# Mutations in a minibinder against a DUF4440 domain-containing protein

The target was a DUF4440 domain-containing protein from Bacillales.

Target sequence: MGANLKEHLRELEESHTRLEVRKSREKLDEILADEFFEIGSSGYMFDKKECLETGVVLTEMSLHNYEIYPLAPDVVLSTYFIVDKTRNRNTFRSSIWKLIDGRWQLYFHQGTISPLQLNEVLKETK

Starting binder sequence: SEAEEYAEFLIEKAREYAGDSFNPEIRERLAEKLRNVIRNNSDTAEALRKAKRVYVRVVFDDGL

Folding the sequences together gives this model.
Amino acid sequence: MGANLKEHLRELEESHTRLEVRKSREKLDEILADEFFEIGSSGYMFDKKECLETGVVLTEMSLHNYEIYPLAPDVVLSTYFIVDKTRNRNTFRSSIWKLIDGRWQLYFHQGTISPLQLNEVLKETK
Amino acid sequence: SEAEEYAEFLIEKAREYAGDSFNPEIRERLAEKLRNVIRNNSDTAEALRKAKRVYVRVVFDDGL
């Protein structure tokens, strides 16, 4: 079981960027913790019910610069950069993952629109 | 209906925002979601508040 926690959480994080997951209420419901909430770049807060009812935007995304910061044995903060090719904009994202009922679930998320290009972000992380 | 007129207004604003990048699938999905939210709420003010949150989420917001 020596699976890398970072690799596991990255796969979960990337999963919610994939169209087949984003189109599926059932798959999103599995990823999101019951108490999930998020703060959008508009300043509005959304809970799990609202997220499932509205669905998420269907865009072509790529995820970069994924990092984790364990906060407790069952709580991890992740940060990453998203290139949104459909809407032609980039965002910094933060997520909190919690281990609930034996599986990691997304507890909190926020996105912030960034003027930076991917090469600037990767250069800063060297 | 008032609900459908409001949904169409929000869809038109989304088209203006996105310009050449506006994805027709997003338009159709937004329309369906707005109609369902408004139809499922008997309180007109609450229905409109929820519809606005759907619009913001789908058009402007970089949440999930």

All structures were computed, and their implications for binding are predictions that have not been tested experimentally.

## R29Q

The starting design served as the first template. In its second helix, Arg29, which lay against target Leu58, was mutated to glutamine. The modelled interface improved greatly, and this variant became the template. Gln29 kept the contact with Leu58 and added a hydrogen bond to its backbone. The shorter, neutral amide probably suited the exposed main chain of this target loop better than arginine did.

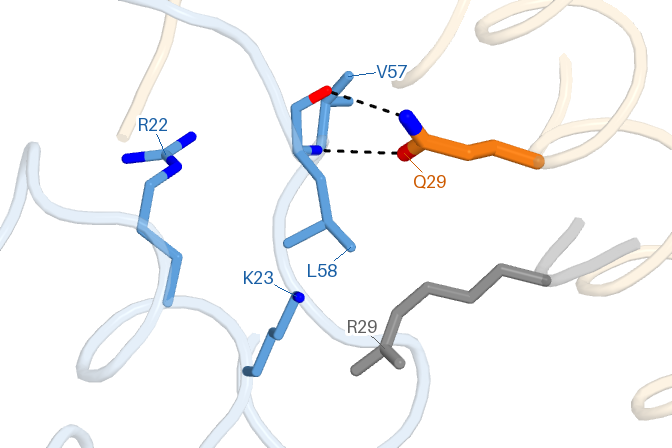
R29Q, with the old side chain in gray, the new one in orange, and target Arg22, Lys23, Val57 and Leu58 in blue. Only one of the repeated predictions is pictured each time, with dashes for its possible hydrogen bonds; a bond that most other predictions lack is treated as absent in the text.

## R53A

Alanine replaced binder Arg53 in helix 3, which formed a salt bridge with target Glu50, rested on Phe46 and hydrogen-bonded to the Met45 backbone. The mutation was predicted to be deleterious and was not kept. Ala53 only grazed Phe46, and the loss of both polar interactions and most of the packing was the likely cause.

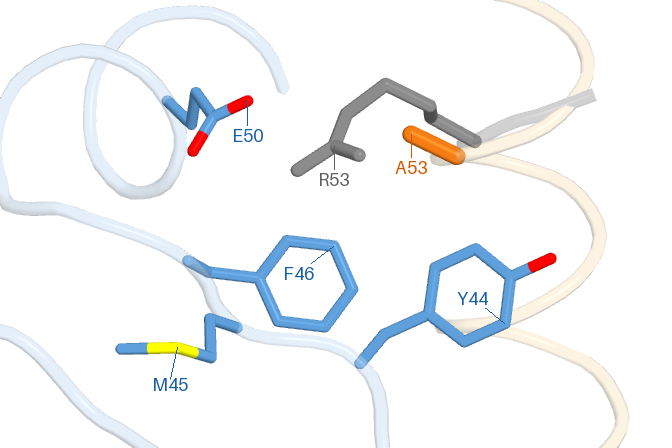
R53A beside target Tyr44, Met45, Phe46 and Glu50.

## I26F+V59D+G63D

This variant altered binder Ile26 in helix 2, which contacted target Thr86 and Arg87, along with Val59 in helix 3 and Gly63 in the C-terminal loop, whose backbones hydrogen-bonded to target Arg89 and Arg93, respectively. The modelled interface deteriorated sharply, leaving the template unchanged. The binder could not be placed reliably. Aspartate may have restricted a loop that relied on glycine's flexibility, but the three effects could not be separated.

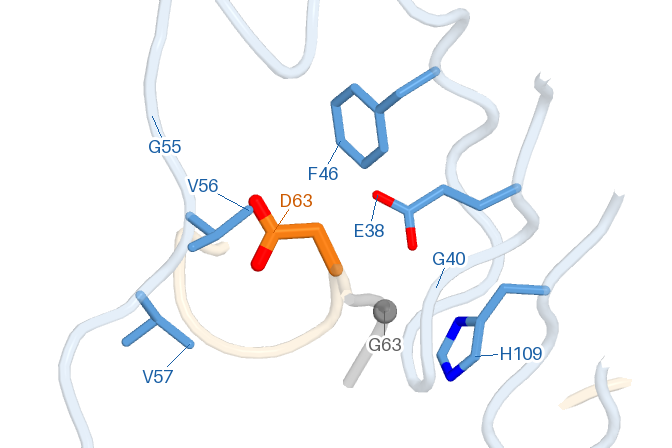
G63D with nearby target residues, including Glu38, Phe46, Val56 and His109.

## R53I+R57K+D61L

Binder Arg53, the partner of target Glu50, was mutated together with Arg57 and Asp61. Arg57, in helix 3, paired with target Glu38 and lay against Phe46 and Cys51, while Asp61, in the terminal loop, hydrogen-bonded to target Ser41 and Ser42. Predicted to be strongly deleterious, the combination was dropped. No dependable binding mode emerged. Lysine preserved a positive charge, but isoleucine and leucine could make no side-chain hydrogen bonds, which plausibly contributed.

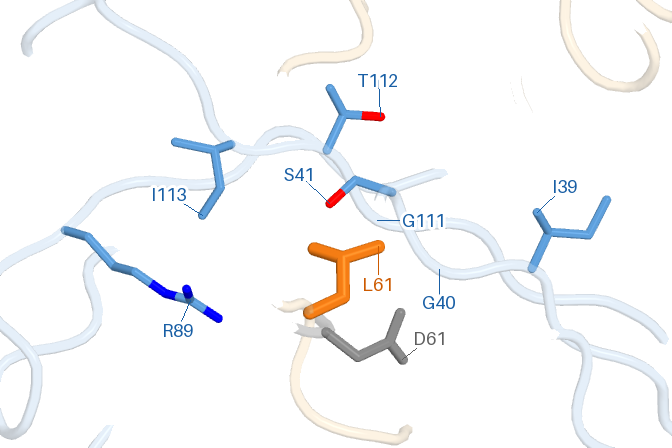
D61L among target residues including Gly40, Ser41, Arg89 and Ile113.

## V58Q

Binder Val58 in helix 3 touched target Val57 and made a main-chain hydrogen bond to Arg87. With glutamine in its place, the modelled interface deteriorated, so the template retained valine. Gln58 preserved both interactions, although binder Leu64 lost contact with target Leu32. The local contacts did not explain the result; a polar side chain may simply have been a poorer neighbor for the target's valine.

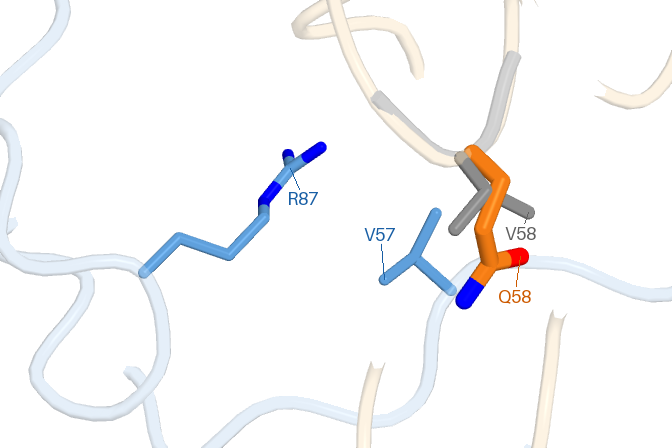
V58Q next to target Val57 and Arg87.

## K33S+R53W+G63D

Mutations were made at binder Lys33 in helix 2, which hydrogen-bonded to the backbone of target Thr54; at Arg53, which engaged target Met45, Phe46 and Glu50; and at Gly63, whose backbone bonded to target Arg93. Together they were predicted to be highly deleterious, and none was carried forward. The binder's position became uncertain. Losing the Arg53 salt bridge may have contributed, as with R53A, though the other mutations could also have been responsible.

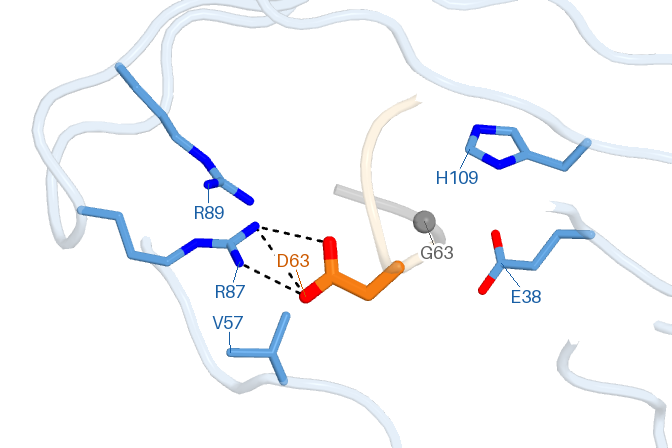
G63D shown with target Glu38, Val57, Arg87, Arg89 and His109.

## F60L

Leucine was substituted for binder Phe60, which sat at the end of helix 3 and only brushed target Ser41, Ser42 and Arg89. The modelled interface deteriorated severely, and the template stood. The variant had no trustworthy placement on the target, and the marginal contacts of Phe60 did not account for so large an effect.

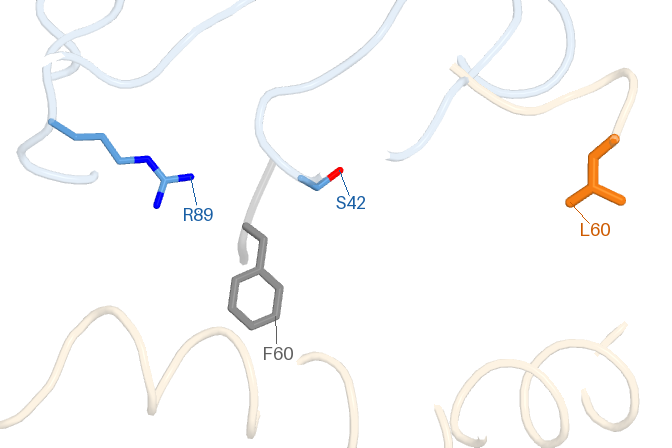
F60L near target Ser42 and Arg89, with the variant superposed on the template's pose.

## D61W

Binder Asp61, which nestled against target Gly40 and Ser42 and hydrogen-bonded to Ser41 and Ser42, was changed to tryptophan. This mutation was predicted to be strongly deleterious and was discarded. The binder adopted a different pose, with Trp61 against target Ile39, Ser41, Gly43, Gln110 and Thr112. The serine loop apparently favored a small hydrogen-bond acceptor, a role the bulky indole could not fill.

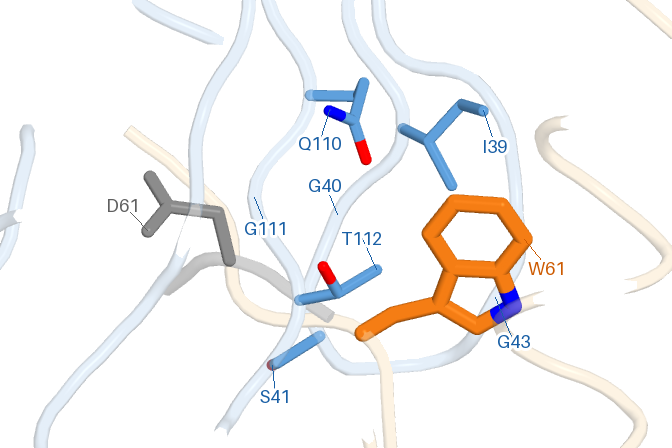
D61W with target residues including Ile39, Ser41, Gln110 and Thr112, with the old binder superposed on the new pose.

## A18L

In helix 1, binder Ala18 had no consistent contact with the target. Its mutation to leucine was predicted to be beneficial, and the template now carried R29Q+A18L. Leu18 itself made only glancing contact with target Arg89. However, nearby binder Ser21 gained packing against target Arg87 and a hydrogen bond to Asn88, and binder Lys33 bonded to the backbone of target Val56. The benefit may therefore have been indirect, arising from a small adjustment in how the binder sat.

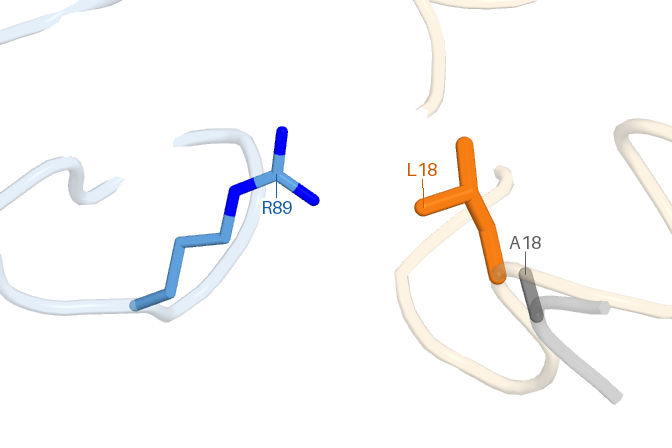
A18L and target Arg89.

## N23K+V56L+V59W

Binder Asn23, in the loop after helix 1, hydrogen-bonded to the backbone of target Thr86. It was mutated alongside Val56, which rested on target Tyr44, and Val59, whose backbone bonded to target Arg89. The modelled interface deteriorated markedly, and the variant was set aside. Lys23 scarcely reached Thr86, Leu56 stayed on Tyr44, and the Trp59 backbone bonded to both target Arg87 and Arg89. Binder Ser21 lost its bond to target Asn88, and binder Asp61 and Asp62 each lost an interaction with Arg89, suggesting that the larger side chains collectively disturbed this region.

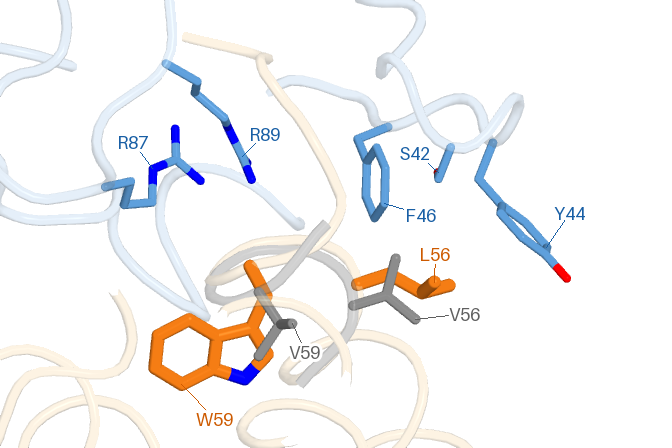
V56L+V59W with target Ser42, Tyr44, Phe46, Arg87 and Arg89.

## R57T+V58Y+D62R

This variant replaced binder Arg57, the salt-bridge partner of target Glu38; Val58, whose backbone bonded to target Arg87; and Asp62 in the terminal loop, which hydrogen-bonded to target Ser41 and paired with Arg87 and Arg89. The set was predicted to be severely deleterious and was not adopted. Thr57 still touched target Phe46, and Tyr58 met target Val57. Arg62 occupied the former site of Arg57, against target Glu38, Phe46 and Cys51. This rearrangement probably could not compensate for the lost salt bridges to the target's arginines.

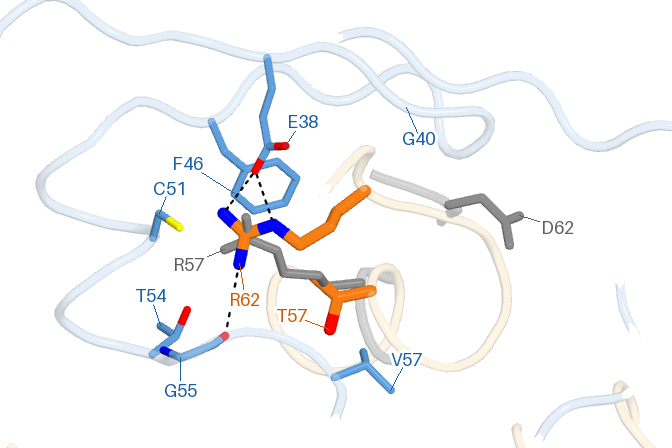
R57T+D62R near target Glu38, Phe46 and Cys51, with the old binder superposed on the new pose.

## N23T+K52F+F60I

Binder Asn23, bonded to the backbone of target Thr86, was mutated with two helix 3 residues: Lys52, which skimmed target Tyr44, and Phe60, whose backbone bonded to target Ser41 in this template. The modelled interface improved, and all three mutations joined the template. Thr23 had no persistent target contact, Phe52 packed against Tyr44, and the Ile60 backbone bonded to target Arg89. Aromatic packing on the tyrosine was a plausible source of the gain, but no variant isolated it. Why isoleucine was accommodated at position 60 here, when leucine alone had not been, remained unclear.

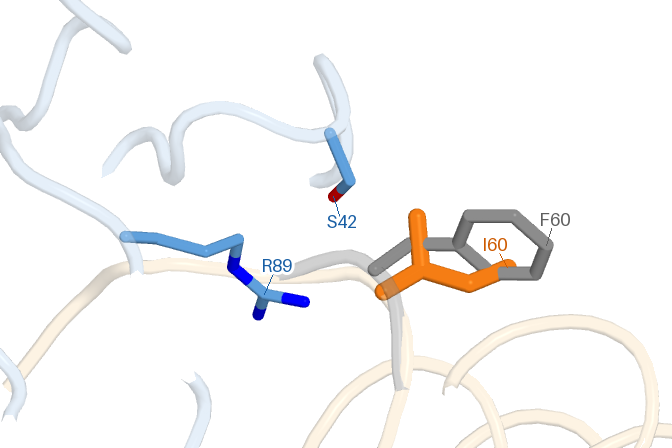
F60I beside target Ser42 and Arg89.

## E8R+K13E+D62S

Charges were reversed at binder Glu8 and Lys13, helix 1 residues without stable target contacts, while serine replaced Asp62, the partner of target Ser41, Arg87 and Arg89. A large deterioration of the modelled interface followed, and the template was retained. The complex could not be modelled with confidence. Serine lacked the charge needed for the salt bridges, and the reversals might also have affected the binder's own fold.

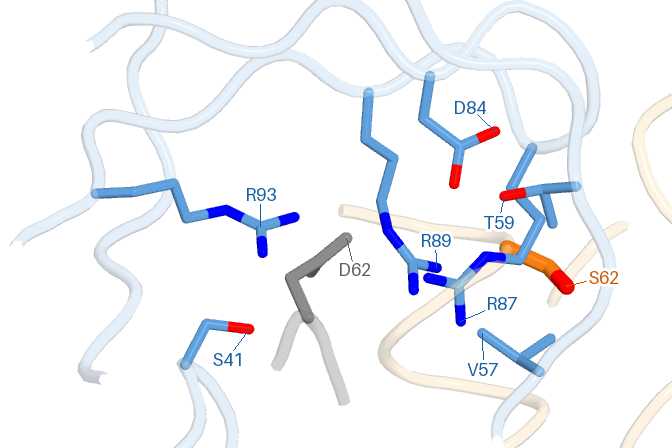
D62S near target Ser41, Asp84, Arg87 and Arg89, with the variant superposed on the template's pose.

## K50R

Binder Lys50 in helix 3, in marginal contact with target Glu53, was exchanged for arginine. The mutation was predicted to be roughly neutral, and lysine stayed in the template. Arg50 formed a salt bridge with target Glu50, while binder Arg57 lost contact with target Cys51. The new ion pair may have added little because binder Arg53 already engaged the same glutamate.

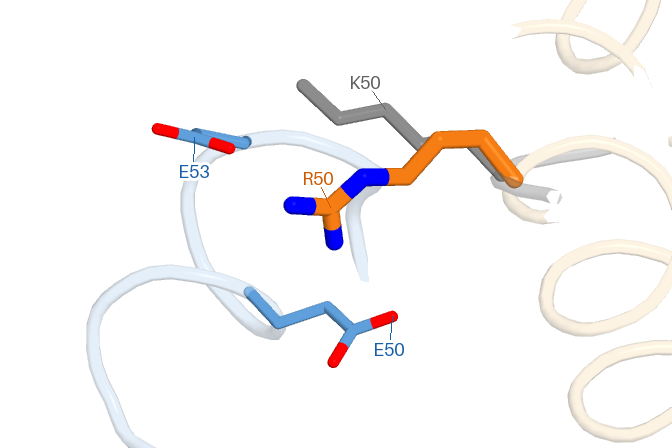
K50R with target Glu50 and Glu53.

## D62A

Binder Asp62, which bridged target Arg87 and Arg89 and bonded to Ser41 but also lay near the like-charged target Asp84, was trimmed to alanine. The modelled interface deteriorated, so aspartate was kept. Ala62 held a backbone hydrogen bond to Ser41 and contacted target Thr91 and Gly111, but the salt bridges were gone. Attraction to the arginines seemed to outweigh any repulsion from Asp84.

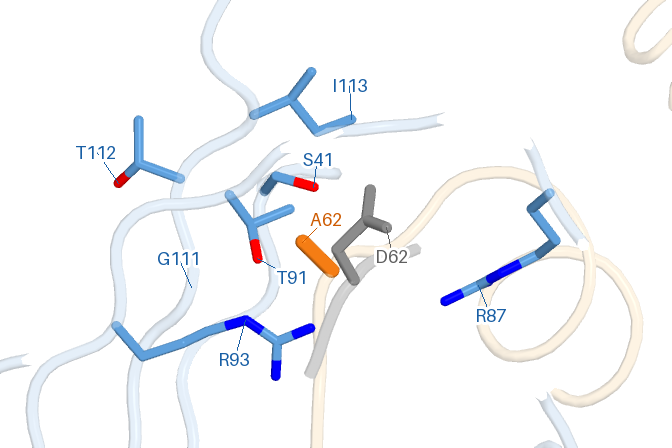
D62A among target residues including Ser41, Arg87, Thr91 and Gly111.

## L18W

Binder Leu18, which lightly touched target Arg89, was enlarged to tryptophan. The change was predicted to be strongly deleterious and was not retained. Trp18 lay against target Arg87 and Arg89, but binder Ser21 lost its packing on Arg87, and binder Asp62 lost the hydrogen bond joining its backbone to that of target Ser41. The indole may have crowded a site where leucine fitted well.

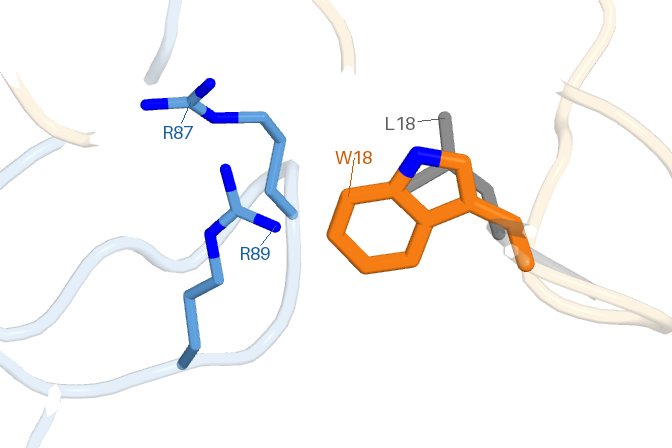
L18W next to target Arg87 and Arg89.

## A18L+N23T+R29Q+K52F+F60I

The last template ranked highest overall. Its interface was modelled with confidence and was greatly improved over that of the starting design.

Final binder sequence: SEAEEYAEFLIEKAREYLGDSFTPEIREQLAEKLRNVIRNNSDTAEALRKAFRVYVRVVIDDGL

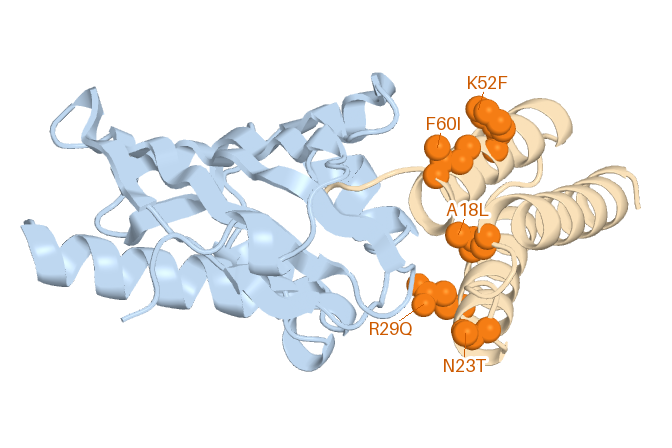
The final complex, with the target in pale blue, the binder in pale orange and side chains that differ from the start as orange spheres.

The predictions favored a binder anchored by helix 3 and the C-terminal loop, with charges complementary to the target. Arginines at binder positions 53 and 57 paired with target Glu50 and Glu38 while packing against Phe46. Small acidic side chains suited positions 61 and 62, the first bonding to the target's Ser41–Ser42 loop and the second to Arg87 and Arg89. Binder Leu64 added packing against target His16, Leu32, Phe36 and Val56, although it was never varied.

Around this core, the models preferred a neutral amide at binder position 29, a medium-sized hydrophobic residue at 18 and valine over glutamine at 58. Phenylalanine at 52, facing target Tyr44, was supported only in combination with binder Thr23 and Ile60. The predictions argued against removing the charged side chains at 53 or 62, placing tryptophan at 18 or 61, or introducing leucine at 60.